The target is a DUF1934 domain-containing protein from Oscillospiraceae.

Target sequence: MEGNAQIRIASRSVFGGVEDVIRLEGTATVEKTDYGWHLQYEAVNCEDEKSAVRSDIKLETDTRRAIVVNQGEGYGLLLDPAAVTATQIKTPQGSLTLNVKAKEVAWDLAGRKDGSVTLEYMLLVGMQPLSALRISLFLKK

Starting minibinder sequence: NNISPGTPQILRIQVRPAMKNPEKVLSHLRRLVAAAEEEGDKKAAEELKALLEIVERELEAHRRQ

This is the structural model for those sequences.
């Protein structure tokens, strides 16, 4: 998948038993690295093209971890299948610590024409399960 | 997309389900606050209360449109 690609994203979230799905479309760059893969994308909500998401995703082959950083955000997400990780979020009401429990980190990027990434995780505050997310990326040349 | 500026993207994603069913989501958050208090986790309880306030404010802002 190295080089420029079109990207479609399905992001499914469940919060309080209420499910929502958003779809984004845009463009991505895919780079094979020594540690695995580096993806950068810019995409807009198919229903609301006025707001774009710009994201940087690093995929580590040896550890099966994903590092996700969105442009303009002061935090990153570390999705580690072997451990609960944490990130701190600044809000107008103060600082919030989110614990991140990865459920699935998977990708298929070795093909020439098509690729996929699946990130599934839970967010917790302390020990309390806040929400669950499943993000599916589909890349096509 | 009626979420206030300055709210982090990871939290903005959580507000969309709340707009679909505010009562269910707010009830969930209040139960999480109570569970954290029962466990004696004061930090988590305070953080969940702050999150509850964020969601309440976003829902109120949406209703005024």
């Amino acid at each position: 998948m190295e080089g420029n690609a079109q990207i479609r994203i399905a992001s499914r979230s469940v919060f309080g038993g209420v499910e929502d799905v958003i779809r984004l479309e845009g463009t991505a760059t895919v780079e094979k690295t020594d540690y695995g893969w580096h993806l950068q994308y810019e995409a807009v909500n198919c229903e609301d093209e006025k707001s774009a998401v710009r994201s940087d995703i690093k995929l580590e082959t040896d550890t099966r971890r994903a590092i996700v950083v969105n442009q303009g955000e002061g935090y990153g997400l570390l999705l580690d299948p072997a451990a609960v990780t944490a990130t701190q979020i600044k809000t107008p009401q103060g600082s919030l610590t989110l614990n991140v429990k990865a459920k699935e980190v998977a990708w298929d990027l070795a093909g020439r024409k098509d690729g996929s990434v699946t990130l599934e995780y839970m967010l917790l505050v302390g020990m309390q399960p806040l929400s669950a997310l499943r993000i599916s990326l589909f890349l096509k040349k | 997309n009626n979420i206030s500026p300055g709210t982090p993207q990871i939290l903005r994603i959580q507000v969309r389900p709340a707009m679909k069913n505010p009562e269910k989501v707010l009830s969930h958050l209040r139960r999480l606050v109570a569970a954290a208090e029962e466990e004696g986790d004061k930090k988590a309880a305070e953080e969940l209360k702050a999150l509850l306030e964020i969601v309440e404010r976003e829902l109120e802002a949406h209703r005024r449109q």

Every structure and binding outcome described here was computed, not measured.

## Step 1: Ile10, Gln14, Lys20 and Asp41

Ile10 to Tyr, Gln14 to Arg, Lys20 to Ser and Asp41 to Thr, compared with the starting design, were strongly negative for predicted binding. In helix 1, Ile10 had nestled among target Tyr75, Leu77, Ile89, Leu98 and Leu123, whereas Tyr10 found no stable partner. Arg14 hydrogen-bonded to target Ser11 instead of Ser131, Ser20 lost the salt bridge to target Asp20, and the binder shifted. Tyrosine may have been too bulky for the hydrophobic site, although no substitution was isolated. The starting design remained the running best.

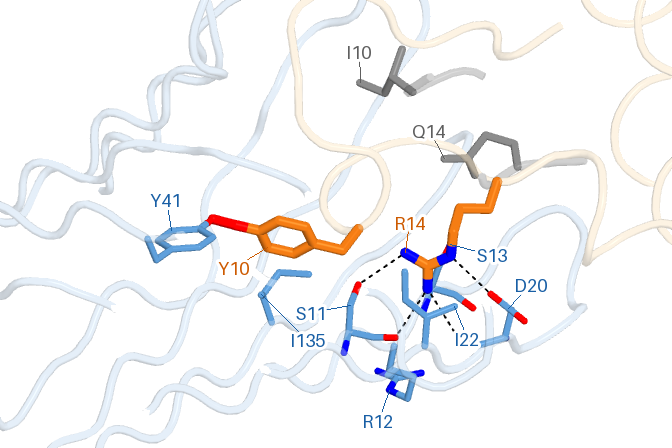
Ile10 to Tyr and Gln14 to Arg near target Ser11, Ser13 and Ile22, with the old binder laid onto the new pose (old side chains gray, new ones orange, target residues blue). In every panel, a dashed line is a polar contact in that particular model; only those that persist from model to model count as bonds in the text.

## Step 2: Asn21

The Asn21 to Trp variant was predicted to bind worse and was dropped. Both side chains lay against target Val18 from the loop after helix 1, but neighboring Lys20 lost its packing against target Asp20 and its hydrogen bond to the backbone of target Glu19. The large indole ring may have disturbed this polar edge.

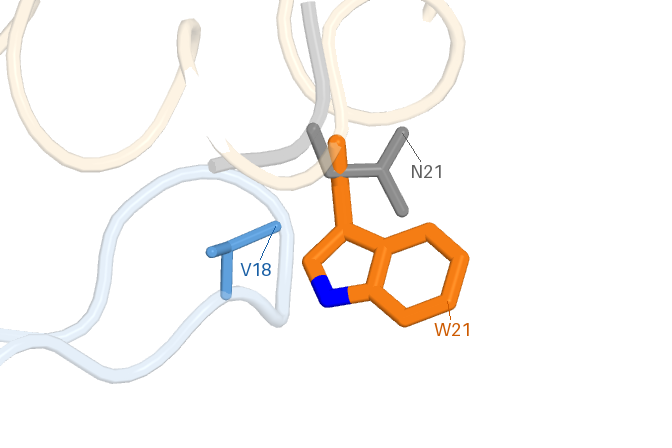
Asn21 to Trp beside target Val18.

## Step 3: Asn1, Leu11, Asp41 and Ile54

A variant carrying Asn1 to Glu, Leu11 to Met, Asp41 to Asn and Ile54 to Val was assessed against the running best, and its predicted binding was judged far worse. Met11 met target Ile89 instead of Leu96, and the shorter Val54 retained target Thr91 but not Gln93. Unchanged Ile10 lost target Ile89, Leu98 and its backbone hydrogen bond to Tyr75, suggesting that the combination had unseated it.

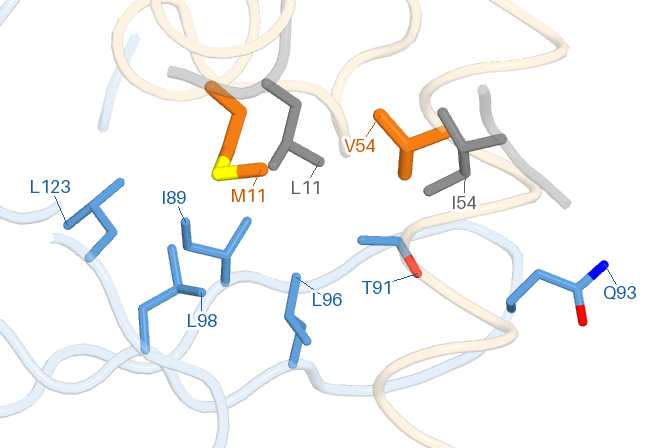
Leu11 to Met and Ile54 to Val near target Ile89, Thr91, Gln93 and Leu96.

## Step 4: Gln14, Leu29, Leu32 and Leu48

With Gln14 to Asn, Leu29 to Arg, Leu32 to Gln and Leu48 to His, the complex was predicted to be far less tight than the running best. Asn14 kept the hydrogen bond to target Ser131 but no longer reached Phe15. Arg29 still touched target Phe15, while Gln32 and His48 gained backbone hydrogen bonds to target Pro129 and Val125, respectively. These bonds perhaps failed to repay the cost of putting polar groups where leucines had covered a largely nonpolar surface.

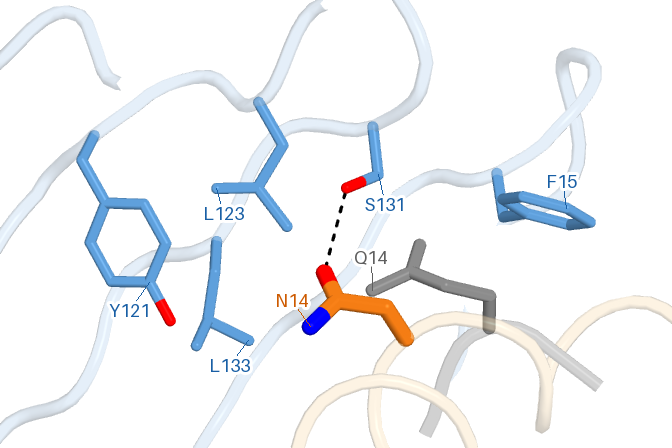
Gln14 to Asn near target Phe15, Leu123 and Ser131.

## Step 5: Gln9, Gln14, Glu47 and Ala50

For Gln9 to Arg, Gln14 to His, Glu47 to Asp and Ala50 to Leu, predicted binding improved, and the variant became the running best. In helix 3, Ala50 had only grazed target Gln93, whereas Leu50 lay along Gln93, Gly94, Ser95 and Leu96. His14 preserved the contacts with target Phe15 and Ser131 and added Leu130. Asp47 behaved like the glutamate, and Arg9 rested against target Glu73 but gave up the hydrogen bond to Asn70. Broader packing plausibly explained the gain, though no single substitution could be credited.

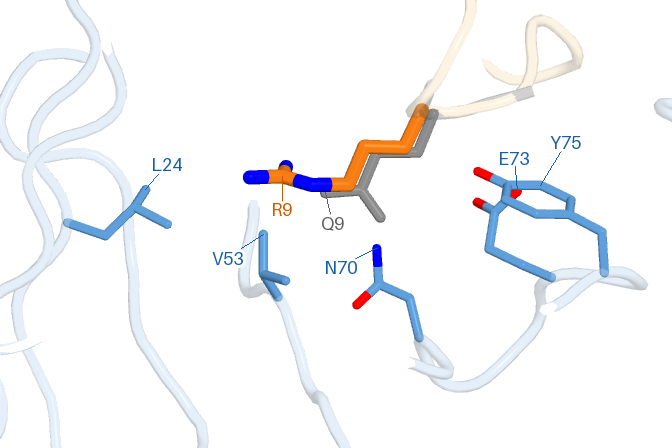
Gln9 to Arg near target Val53, Asn70 and Glu73.

## Step 6: Lys43

Lys43 to Tyr was computed to be neutral for binding, so the running best stood. The lysine, in helix 3, now only brushed target Ser95, Leu96 and Thr97, and tyrosine formed no lasting contact. There was apparently little to lose.

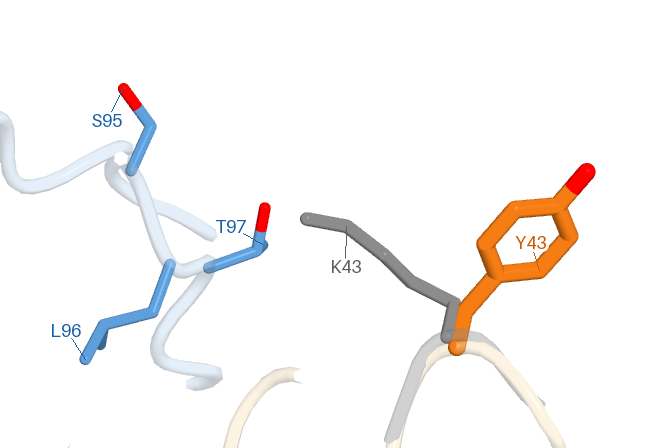
Lys43 to Tyr near target Ser95, Leu96 and Thr97.

## Step 7: Lys43

The Lys43 to Asp variant brought neither gain nor loss in predicted binding and was set aside. Aspartate also found no steady partner. Tolerance of both an aromatic ring and a reversed charge suggested that this position contributed little.

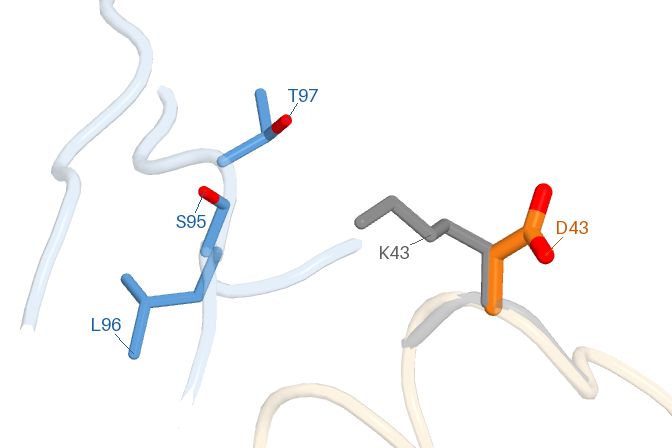
Lys43 to Asp near target Ser95, Leu96 and Thr97.

## Step 8: Ile13

Ile13 to Leu was assessed against the running best, and its predicted binding was judged about equivalent. Isoleucine had packed against target Leu133 from helix 1, while leucine only skimmed Leu133 and Ser13. Either isomer seemed adequate, and isoleucine stayed.

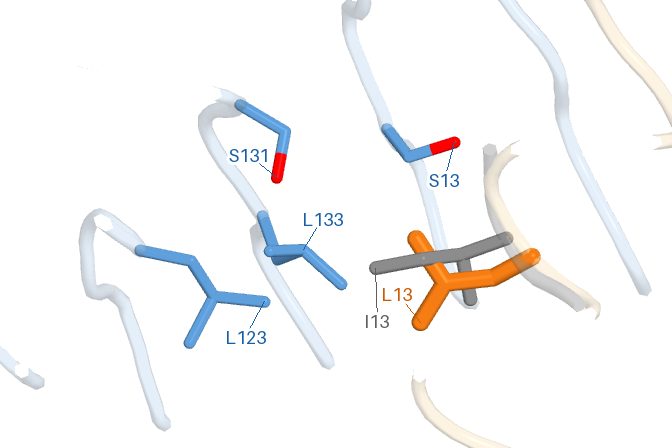
Ile13 to Leu near target Ser13 and Leu133.

## Step 9: Arg16, Leu29, Lys43 and Leu51

With Arg16 to Met, Leu29 to Met, Lys43 to Asn and Leu51 to Gln, the modelled complex was far less tight than the running best. Met16 lost the salt bridge to target Asp20 and the packing against Ile22. Polar Gln51 touched target Leu96 instead of Leu130. Because Met29 still met target Phe15 and position 43 had been tolerant, positions 16 and 51 were the likelier causes.

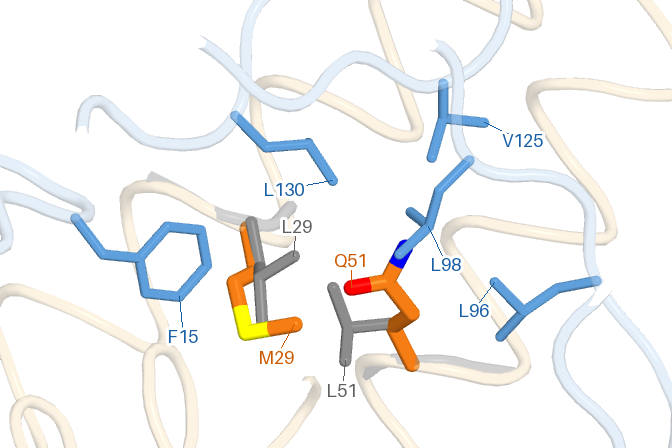
Leu51 to Gln and Leu29 to Met near target Phe15, Leu96 and Leu130.

## Step 10: Glu39, Leu48, Leu51 and Glu53

For Glu39 to Lys, Leu48 to Glu, Leu51 to Arg and Glu53 to Leu, predicted binding deteriorated sharply. The variant could not be placed reliably on the target, so its contacts were unknown. Glu39 had hydrogen-bonded to target Gln128, and Leu48 and Leu51 had covered target Val125 and Leu130, respectively. Charged groups are costly to bury against such nonpolar side chains, which may have contributed.

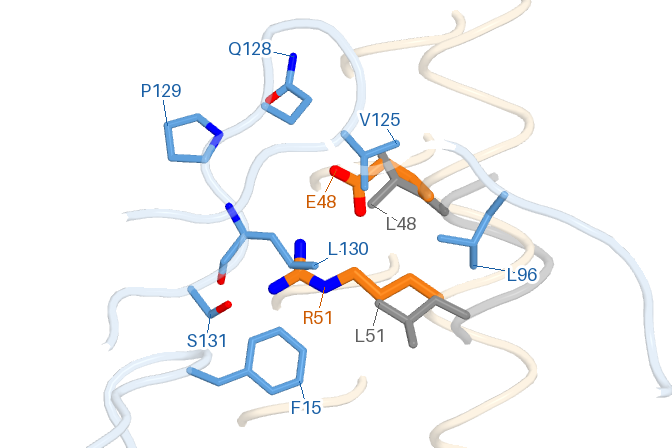
Leu51 to Arg and Leu48 to Glu near target Val125, Gln128 and Leu130, with the variant laid onto the earlier design's pose.

## Step 11: Gly6

Gly6 to Phe left computed binding essentially level with the running best and was not adopted. From the N-terminal loop, both residues made only glancing contact with target Pro92, so the ring apparently found little to cover.

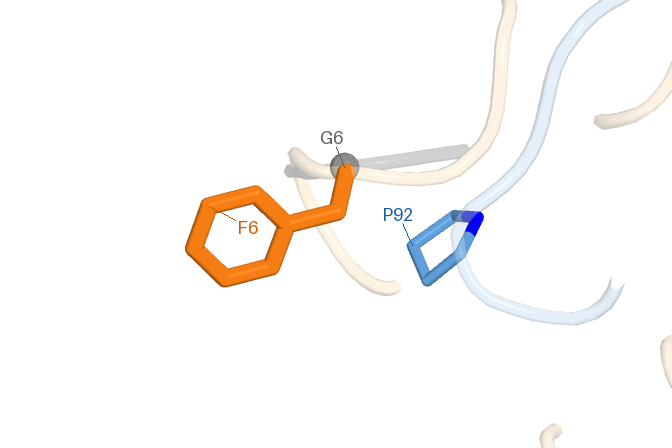
Gly6 to Phe near target Pro92.

## Step 12: Glu53

The Glu53 to Leu variant showed no predicted gain or loss and was not kept. Both side chains leaned on target Gln93 from helix 3, so the charge seemed dispensable. This also suggested that the loss in step 10 arose from the other substitutions.

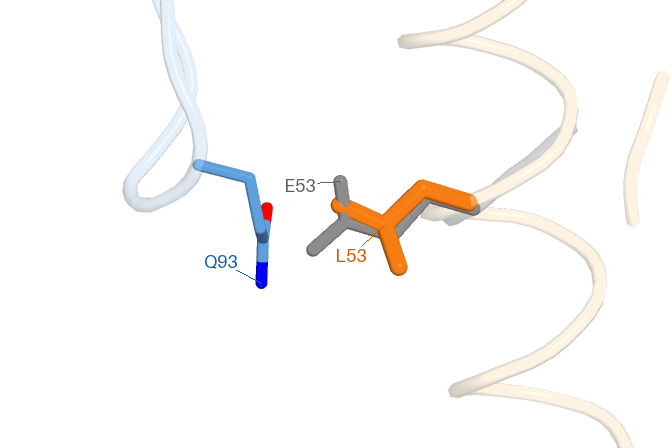
Glu53 to Leu beside target Gln93.

## Step 13: Leu48

Leu48 to Ala was compared with the running best, and its predicted binding was judged about the same. Alanine lost target Gln128 and scarcely reached Val125. New contacts elsewhere, including a salt bridge from Arg16 to target Glu47, may have compensated. Leucine was retained, although its bulk appeared unnecessary.

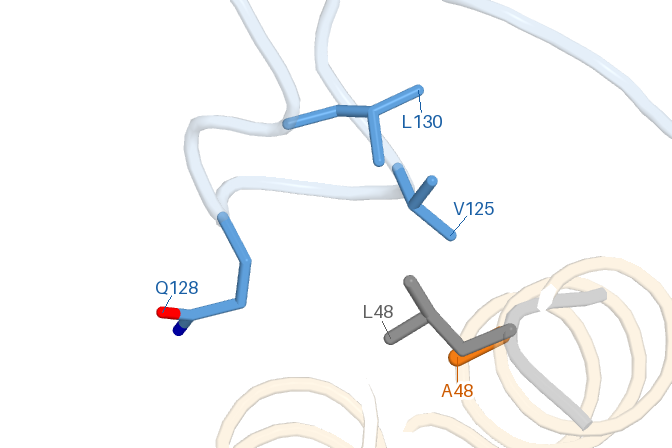
Leu48 to Ala near target Val125, Gln128 and Leu130.

## Step 14: Pro8

With Pro8 to Val, the complex was predicted to be less tight than the running best. Proline, just before helix 1, had packed against target Ile89 and Thr91, whereas valine merely brushed target Glu73 and Tyr75. The rigid ring probably held the loop in a shape suited to that surface.

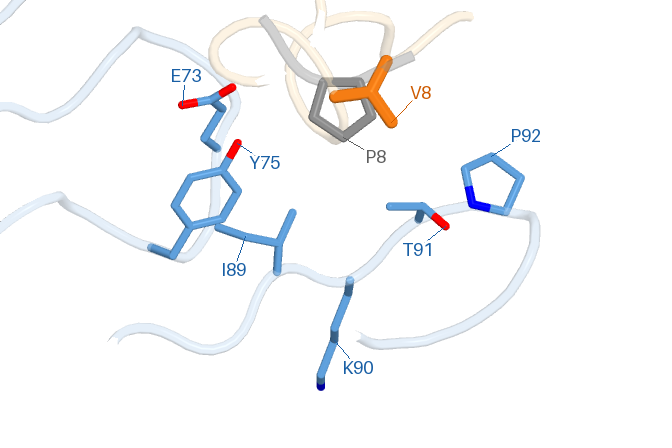
Pro8 to Val near target Glu73, Tyr75, Ile89 and Thr91.

## Step 15: Pro17

For Pro17 to Ala, predicted binding improved, and the variant became the running best. Both residues packed against target Phe15 and Val18, while Ile13 gained contact with target Ser13. The contacts alone hardly explained the gain. Proline cannot donate a backbone hydrogen bond, so alanine may have let helix 1 settle more regularly.

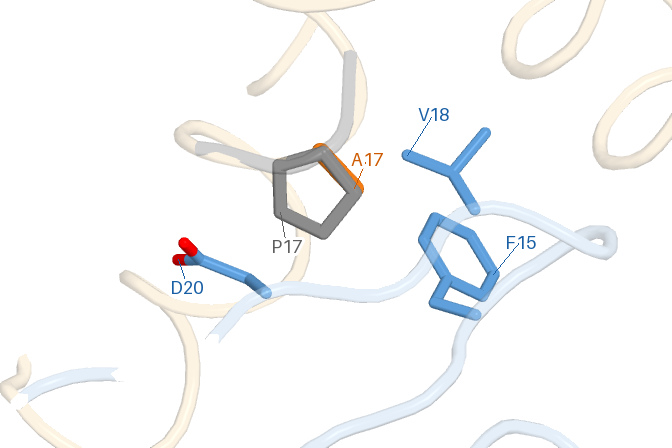
Pro17 to Ala near target Phe15, Val18 and Asp20.

## Step 16: Pro8, Asn21, Glu39 and Asp47

Pro8 to Tyr, Asn21 to Thr, Glu39 to Phe and Asp47 to Glu were together negative for computed binding and were discarded. Tyr8 reached target Pro92 and hydrogen-bonded to Gln93, but left Ile89. Phe39 exchanged the hydrogen bond to target Gln128 for packing against Met127, while positions 21 and 47 changed little. The result was consistent with a preference for Pro8, without isolating it.

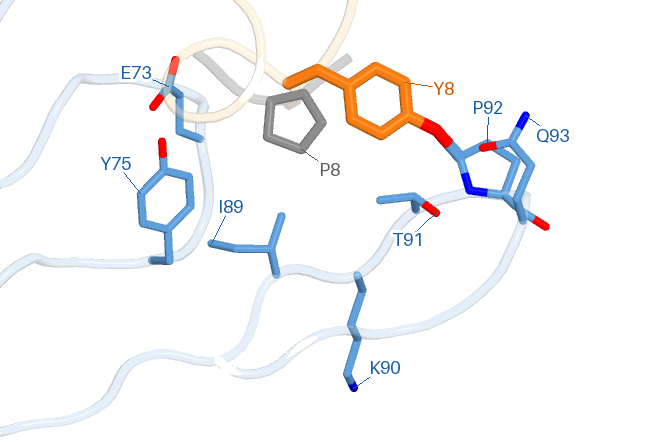
Pro8 to Tyr near target Ile89, Thr91, Pro92 and Gln93.

## The final design and the target's preferences

The best design overall carried Arg9, His14, Asp47 and Leu50 from step 5 and Ala17 from step 15. It had a confidently modelled interface and was predicted to bind far better than the starting design.

Final sequence: NNISPGTPRILRIHVRAAMKNPEKVLSHLRRLVAAAEEEGDKKAAEDLKLLLEIVERELEAHRRQ

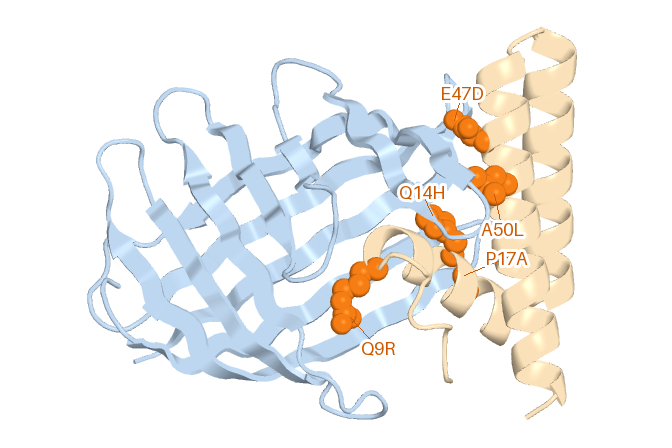
The final complex, with the target pale blue, the binder pale orange and the side chains that differ from the start as orange spheres.

The predictions favored nonpolar packing across the target's strands. Ile10 filled the site around target Leu77, Ile89 and Leu98, with Pro8 alongside. Ala17, Val25 and Leu29 surrounded target Phe15, Leu51 covered target Leu130, and Leu50 and Ile54 lay along the target stretch from Thr91 to Leu96. Favored polar side chains had specific partners: His14 with target Ser131, Arg16 and Lys20 with target Asp20, Glu39 with target Gln128, and Asp47 with the backbone of target Thr97. Positions 6, 13, 43 and 53 tolerated the alternatives tried, and position 48 accepted alanine.

Single substitutions argued against valine at position 8, proline at 17 and tryptophan at 21. Combined substitutions argued, less certainly, against an aromatic ring at position 10, removing the positive charges at 16 and 20, and placing polar or charged side chains at 29, 32, 48 and 51.